Residue replacements in a nanobody against a YybH family protein

The target was a YybH family protein from Streptosporangiaceae.

Target sequence: MMAEHAQSLSPVNSQVRQKALRPQDLQPLFVERVNARDLEGLEELYEPDAALHYPAGHIAQGIEEIRLVLRDFLAAEPLMTAEPVSAVLAGDLALTSGVWTMEIAGPDGRPFHATGQTAEVARRQADGTWRMIIDEPDFVRPRD

Starting nanobody, numbered sequentially: EVQLVESGGGLVQAGGSLRLSCVASGILFDFFFWAWYRQPPGNERDWVATIFFFFTFYADSVKGRFTVSRDNAKNTLYLQMNSLEPEDTATYYCWDEGHKIWGQGTLVTVSS

The two are predicted to dock like this:
């Protein structure tokens, strides 16, 4: 097997991605970047010291751990949607909520489907855009 | 580099229980798209159960008898098998869909 040489790299990190202009924009941007397999873009949605609550009591603390969670999540090649439900602002903080769906590969070409409810705490940045500081993707609610 | 090692297989009588383990190395956290498959003697490998994020999925033949779970601190996937039947006899394999790797397998034999 021949290894491909990286002959040159463009400074693609200088290209501006759309930022969250409102706290409720974070969920659609997250989904868009998951579906595009854009790990760097996903990381940009978090503050460097954010916390991502993960099932079974695991918390990824800080961007280094969050990157690992996101990388492994993307390796499963999920296809997601999300619908923001609410955003409640208090100063530079917002509590956001939403619902998401996800499709992942299953046996015999039949996908597994999942849905869930998420909540986030977001903070306004100096440039007026928003990033997550707490991400709770499995926010359990009573179902009707 | 991720490696998967299964254990816990053995001989058990019908109606009995057995817990299989799959230990993953090289993983710092447990967002795994993991599955159990089994290969009965002389047959193809069949899907048994899957865990992904907070969700579990089961083949119809094992629903209600088998439970997949994980222990984040030990990087370990479990398959609790209850009410075992001779038809459950197979080599059981752990599969990491996210990294596209198989474990080496552990043999379960259910006698009548």
């Amino acid at each position: 097997m021949m290894a491909e040489h990286a002959q040159s790299l463009s400074p693609v990190n200088s290209q501006v991605r759309q930022k969250a202009l409102r706290p409720q924009d974070l969920q659609p941007l997250f989904v868009e970047r998951v579906n595009a397999r854009d790990l760097e873009g996903l990381e940009e949605l978090y503050e460097p010291d954010a916390a991502l609550h993960y099932p079974a009591g695991h918390i990824a603390q800080g961007i280094e751990e969050i990157r690992l969670v996101l990388r492994d999540f993307l390796a499963a090649e999920p296809l997601m949607t999300a619908e923001p439900v609410s955003a409640v602002l208090a100063g530079d903080l917002a509590l956001t909520s939403g619902v998401w769906t996800m499709e992942i590969a299953g046996p015999d070409g039949r996908p597994f489907h999942a849905t869930g409810q998420t909540a986030e705490v977001a903070r306004r940045q100096a440039d007026g855009t928003w990033r997550m500081i707490i991400d709770e993707p499995d926010f359990v609610r009573p179902r009707d | 580099e991720v490696q998967l090692v299964e254990s816990g297989g053995g001989l058990v009588q019908a109606g009995g229980s057995l817990r299989l383990s799959c230990v993953a190395s090289g993983i710092l956290f447990d967002f795994f798209f993991w599955a159990w498959y089994r290969q009965p003697p002389g047959n193809e490998r069949d899907w048994v159960a899957t865990i992904f994020f907070f969700f579990t999925f089961y083949a119809d033949s094992v629903k209600g008898r088998f439970t997949v779970s994980r222990d984040n601190a030990k990087n370990t996937l479990y398959l609790q098998m209850n009410s075992l039947e001779p038809e459950d006899t197979a080599t059981y394999y752990c599969w990491d869909e996210g990294h596209k790797i198989w474990g080496q397998g552990t043999l379960v034999t259910v006698s009548s």

All structures and binding outcomes here were computed, not measured.

The first mutant changed the nanobody's phenylalanines 55 and 57, both in CDR2, to valine and was predicted to bind worse. Phe55 had rested against the target's Trp100, Met102 and Ala114, and Phe57 against its Phe112. No reliable pose emerged, so lost hydrophobic coverage was only a possible cause.

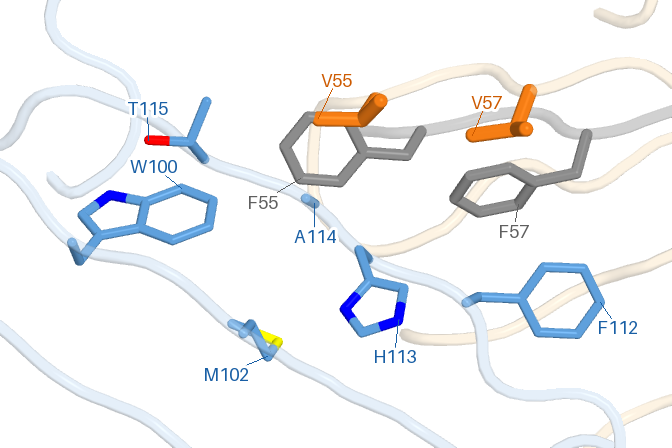
Phenylalanines 55 and 57 to valine near target Trp100, Met102 and Phe112, with old side chains gray, new ones orange and target residues blue. Here and below, any dashes link polar atoms that lie close in one sampled model; only those that persist from model to model count as bonds in the text.

Changing phenylalanine 31 to tyrosine in CDR1, with phenylalanine 53 to arginine and phenylalanine 54 to lysine in CDR2, made predicted binding far weaker. The original rings had covered target residues including Tyr54, Phe73 and Pro137. The mutant could not be placed confidently, but charges plausibly suited this largely nonpolar patch poorly.

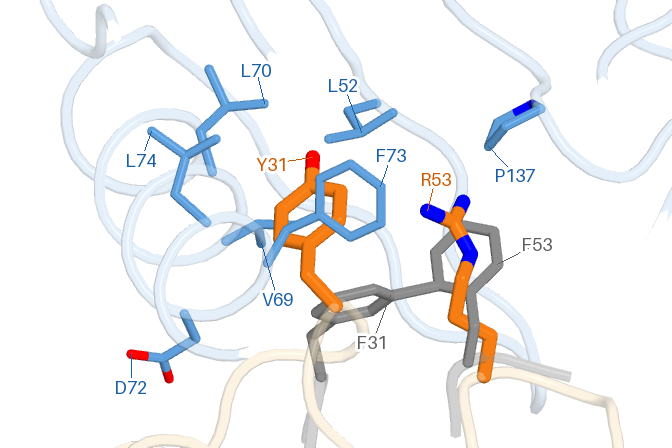
Phenylalanine 31 to tyrosine and phenylalanine 53 to arginine, overlaid on the earlier pose near target Asp72, Phe73 and Pro137.

Phenylalanine 52 to tyrosine in CDR2, with glycine 98 to serine in CDR3, was predicted to be harmless. Tyr52 kept the old contacts with the target's Phe73, Ala76, Met102 and Ile104 and added a hydrogen bond to the Phe73 backbone, to no evident benefit. Neither residue at 98 engaged the target consistently.

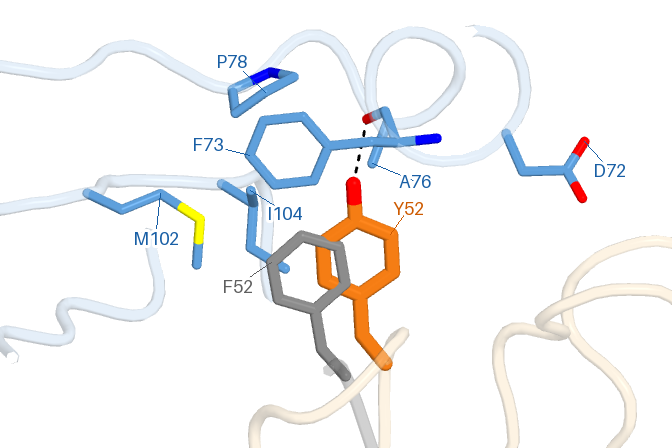
Phenylalanine 52 to tyrosine beside target Phe73, Ala76, Met102 and Ile104.

Computed binding also held roughly level with phenylalanine 57 to leucine and, in CDR3, glutamate 97 to isoleucine. Leucine preserved the contact with target Phe112, and isoleucine reached that ring too, where glutamate had lacked a stable partner. The pose shifted, trading some hydrophobic contacts for others. The starting nanobody remained the best design so far.

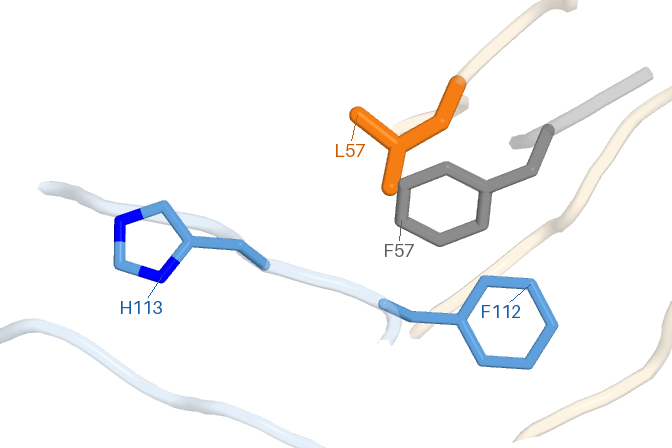
Phenylalanine 57 to leucine beside target Phe112 and His113.

Phenylalanine 57 to glutamine with glycine 98 to serine ranked better, and both were carried forward. Gln57 still lay against target Phe112, while its amide could hydrogen-bond to the backbone of His113, on a strand. Ser98 now bonded to the backbone of Asp72, on a target helix. The same serine had made no steady contact earlier, so its role apparently depended on context.

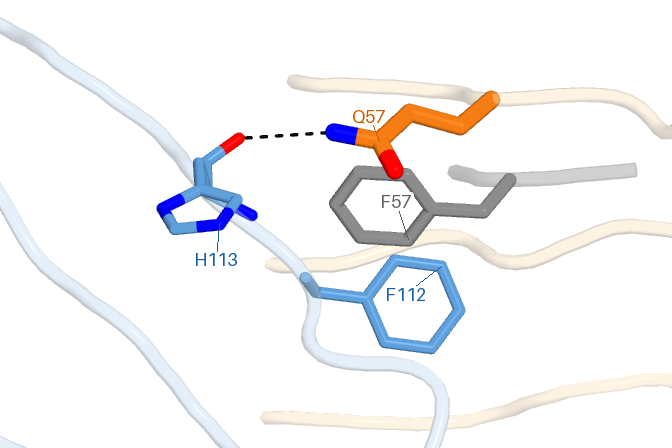
Phenylalanine 57 to glutamine beside target Phe112 and His113.

The next mutant combined phenylalanine 32 to tyrosine and phenylalanine 33 to tryptophan in CDR1 with phenylalanine 55 to tyrosine, and computed binding fell sharply. In the best design so far, Phe32 had met the target's Tyr54, Val69, Asp72 and Phe73, Phe33 its Ile104 and Phe112, and Phe55 its Trp100 and Ala114. Larger, more polar rings may have fitted badly, though no trustworthy pose was available to confirm it.

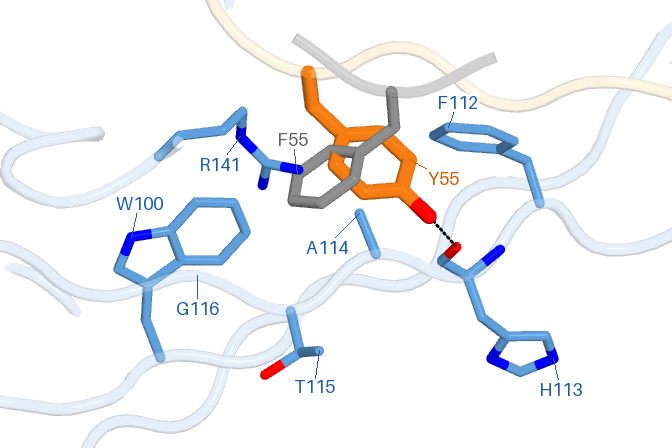
Phenylalanine 55 to tyrosine near target Trp100 and Ala114.

With phenylalanine 31 to asparagine and glutamate 97 to lysine, predicted binding was much stronger. Asn31 gave up a backbone hydrogen bond to target Tyr54. Lys97 kept glutamate's contacts with target Ala76 and Ile104, and added a salt bridge to Glu77 and a hydrogen bond to the Ala105 backbone. Reversing the charge beside an acidic residue was a likely explanation, although neither replacement was tested alone. Both were kept.

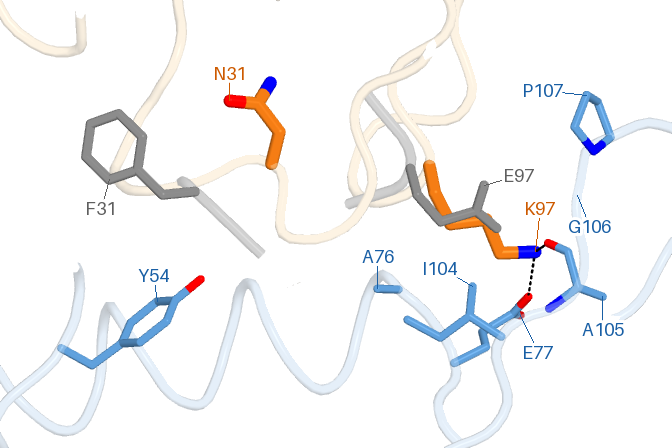
Glutamate 97 to lysine and phenylalanine 31 to asparagine, with target Tyr54, Glu77 and Ala105.

Three CDR1 replacements, leucine 28 to phenylalanine, phenylalanine 32 to tyrosine and phenylalanine 33 to tryptophan, were together predicted to be harmful. Position 28 had no lasting contact either way. Trp33 held the old contacts and reached target Ala76, but Tyr32 lost the whole patch around target Tyr54 and Phe73, perhaps because its hydroxyl was hard to accommodate.

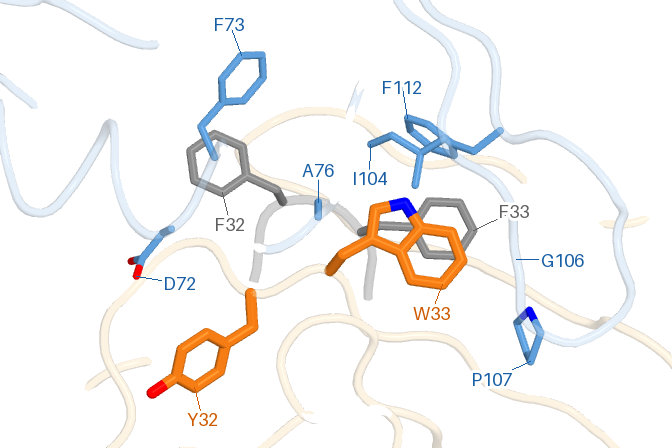
Phenylalanine 33 to tryptophan and phenylalanine 32 to tyrosine near target Phe73, Ala76, Ile104 and Phe112.

Phenylalanine 52 to tyrosine with lysine 97 to asparagine ranked far worse. Phe52 had by then spanned the target's Met102, Ile104 and Phe112 to Ala114, whereas Tyr52 touched only Met102. Neutral Asn97 retained the bond to target Ala105 but lost the salt bridge and the packing. Tyrosine had been tolerated earlier, so the cause could have been the missing lysine, the altered surroundings of position 52, or both.

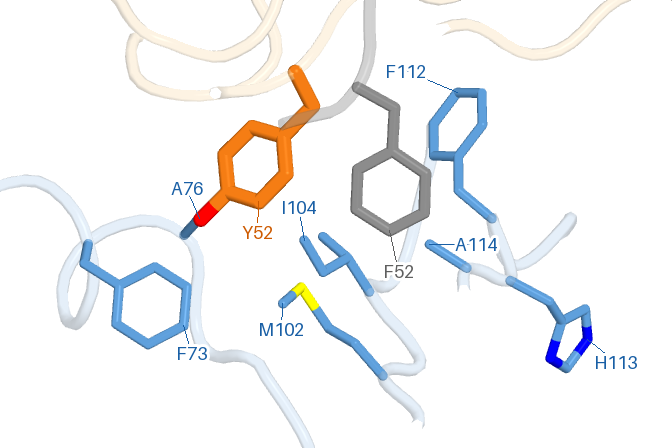
Phenylalanine 52 to tyrosine near target Met102, Ile104 and Phe112.

Computed binding went down when phenylalanines 29 and 33 in CDR1 both became tyrosine. Position 29 moved from target Pro55 to Arg71 and Asp72, while Tyr33 kept its predecessor's partners. The nanobody's Phe32 lost target Tyr54 and its Trp47 lost Phe112, suggesting a disturbance beyond the replaced residues.

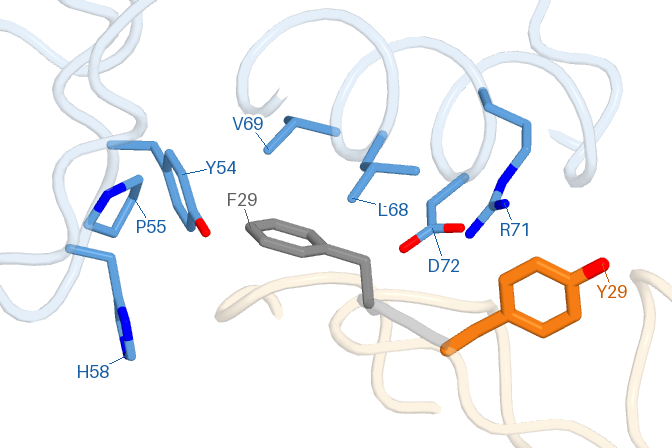
Phenylalanine 29 to tyrosine near target Pro55, Arg71 and Asp72.

A mutant with phenylalanine 32 to aspartate, phenylalanine 52 to leucine and serine 98 to aspartate was predicted to bind far worse. Both aspartates lost their predecessors' contacts, possibly repelled by the target's Asp72. Leu52 still reached target Met102, Ile104 and Phe112, but the pose moved, taking the nanobody's Phe53 off target Tyr54, Trp100 and Met102.

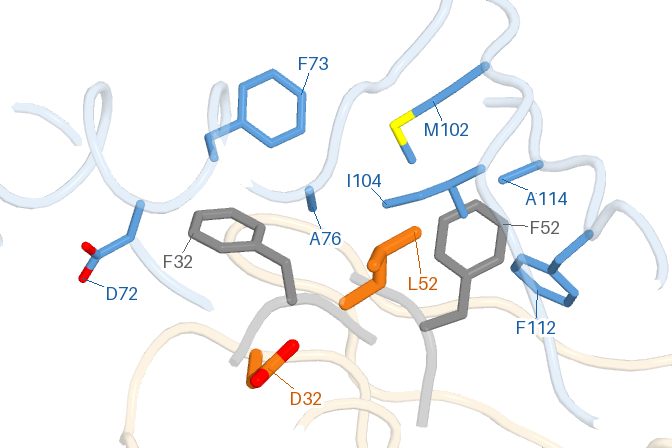
Phenylalanine 52 to leucine and phenylalanine 32 to aspartate near target Asp72, Phe73, Ile104 and Phe112.

Phenylalanine 54 to leucine with serine 98 to threonine left predicted binding about the same. Leu54 stayed on target Tyr54 and Asp138, exchanging Pro137 for Ala56. Thr98 touched target Asp72 without serine's hydrogen bond. Neither that bond nor the ring at 54 seemed essential, but the replacements were not kept.

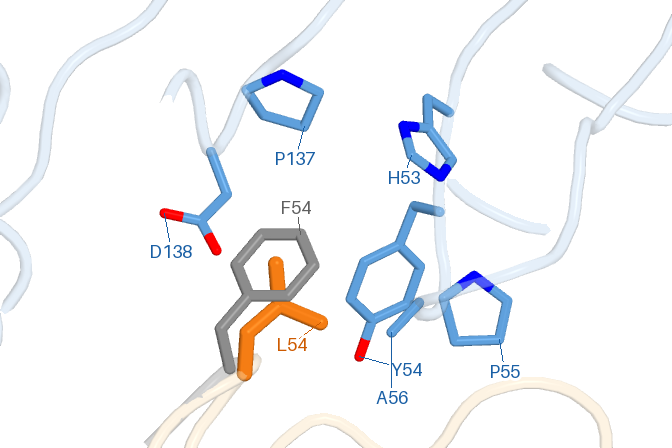
Phenylalanine 54 to leucine near target Tyr54, Ala56, Pro137 and Asp138.

In CDR2, phenylalanine 52 to leucine, phenylalanine 54 to alanine and phenylalanine 55 to isoleucine were jointly predicted to be helpful, giving a new best design so far. Each touched less of the target: Leu52 lost Met102, Ala54 only grazed Asp138, and Ile55 held Ala114 but not Trp100. Meanwhile the nanobody's Phe53 gained a backbone hydrogen bond to target Tyr54 and contact with Asp138. Smaller neighbors may have let it settle better.

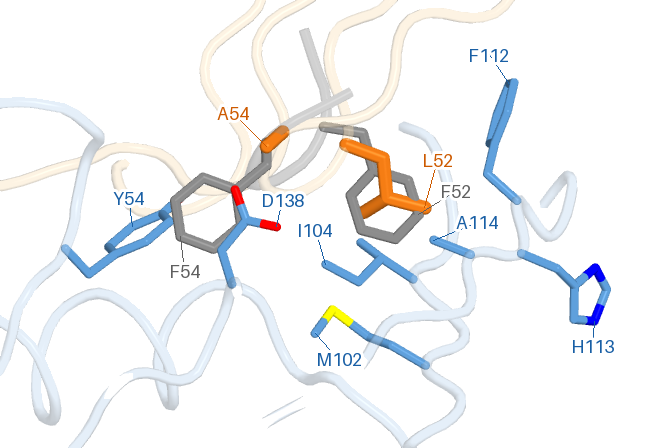
Phenylalanine 52 to leucine and phenylalanine 54 to alanine near target Tyr54, Ile104, Phe112 and Asp138.

Leucine 52 to aspartate, lysine 97 to arginine and serine 98 to alanine sent computed binding far down. Aspartate put a charge where leucine had covered target Ile104 and Phe112, and alanine removed the hydroxyl that could bond to target Asp72. Arginine preserved the positive charge, but without a dependable pose its pairing with target Glu77 could not be judged.

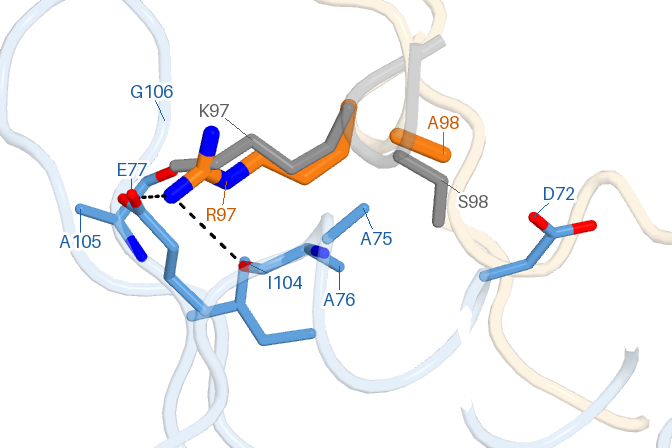
Lysine 97 to arginine and serine 98 to alanine near target Asp72, Glu77 and Ala105.

Leucine 28 to isoleucine, phenylalanine 32 to lysine and, in CDR2, threonine 50 to proline ranked much worse. Position 28 lost a marginal contact with target Asp72, and Pro50 stayed on target Phe112. The pose shifted and Lys32 held none of phenylalanine's partners, again suggesting that this site favored a nonpolar ring.

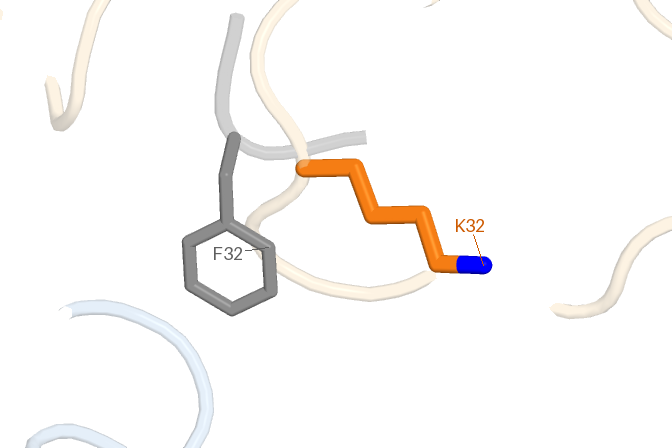
Phenylalanine 32 to lysine, with the old nanobody overlaid on the new pose and no target residue close enough to draw.

The best design overall carried Asn31, Leu52, Ala54, Ile55, Gln57, Lys97 and Ser98. It ranked far better than the start, with a confidently predicted interface.

Its sequence: EVQLVESGGGLVQAGGSLRLSCVASGILFDNFFWAWYRQPPGNERDWVATILFAITQYADSVKGRFTVSRDNAKNTLYLQMNSLEPEDTATYYCWDKSHKIWGQGTLVTVSS

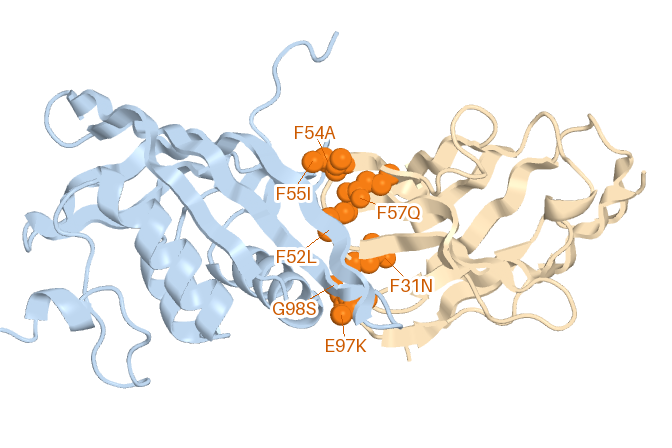
The whole complex, with the target pale blue, the nanobody pale orange and side chains that differ from the start as orange spheres.

The predictions favored a hydrophobic core with well-placed polar partners. On the nanobody, that meant Phe32 against target Tyr54 and Phe73, Phe53 against Tyr54, Trp100, Met102 and Pro137, and Phe33 and Leu52 over Ile104 and Phe112. Around these, they favored lysine at 97 facing target Glu77, glutamine at 57 reaching the His113 backbone, and serine or threonine at 98 beside Asp72. Positions 31, 52, 54 and 55 did not need aromatic rings.

The predictions disfavored charges at nanobody positions 32, 52, 53 and 54, aspartate at 98, any tested replacement of Phe32, and larger rings at 33. Every mutant carried several replacements, so these preferences were inferred from combinations.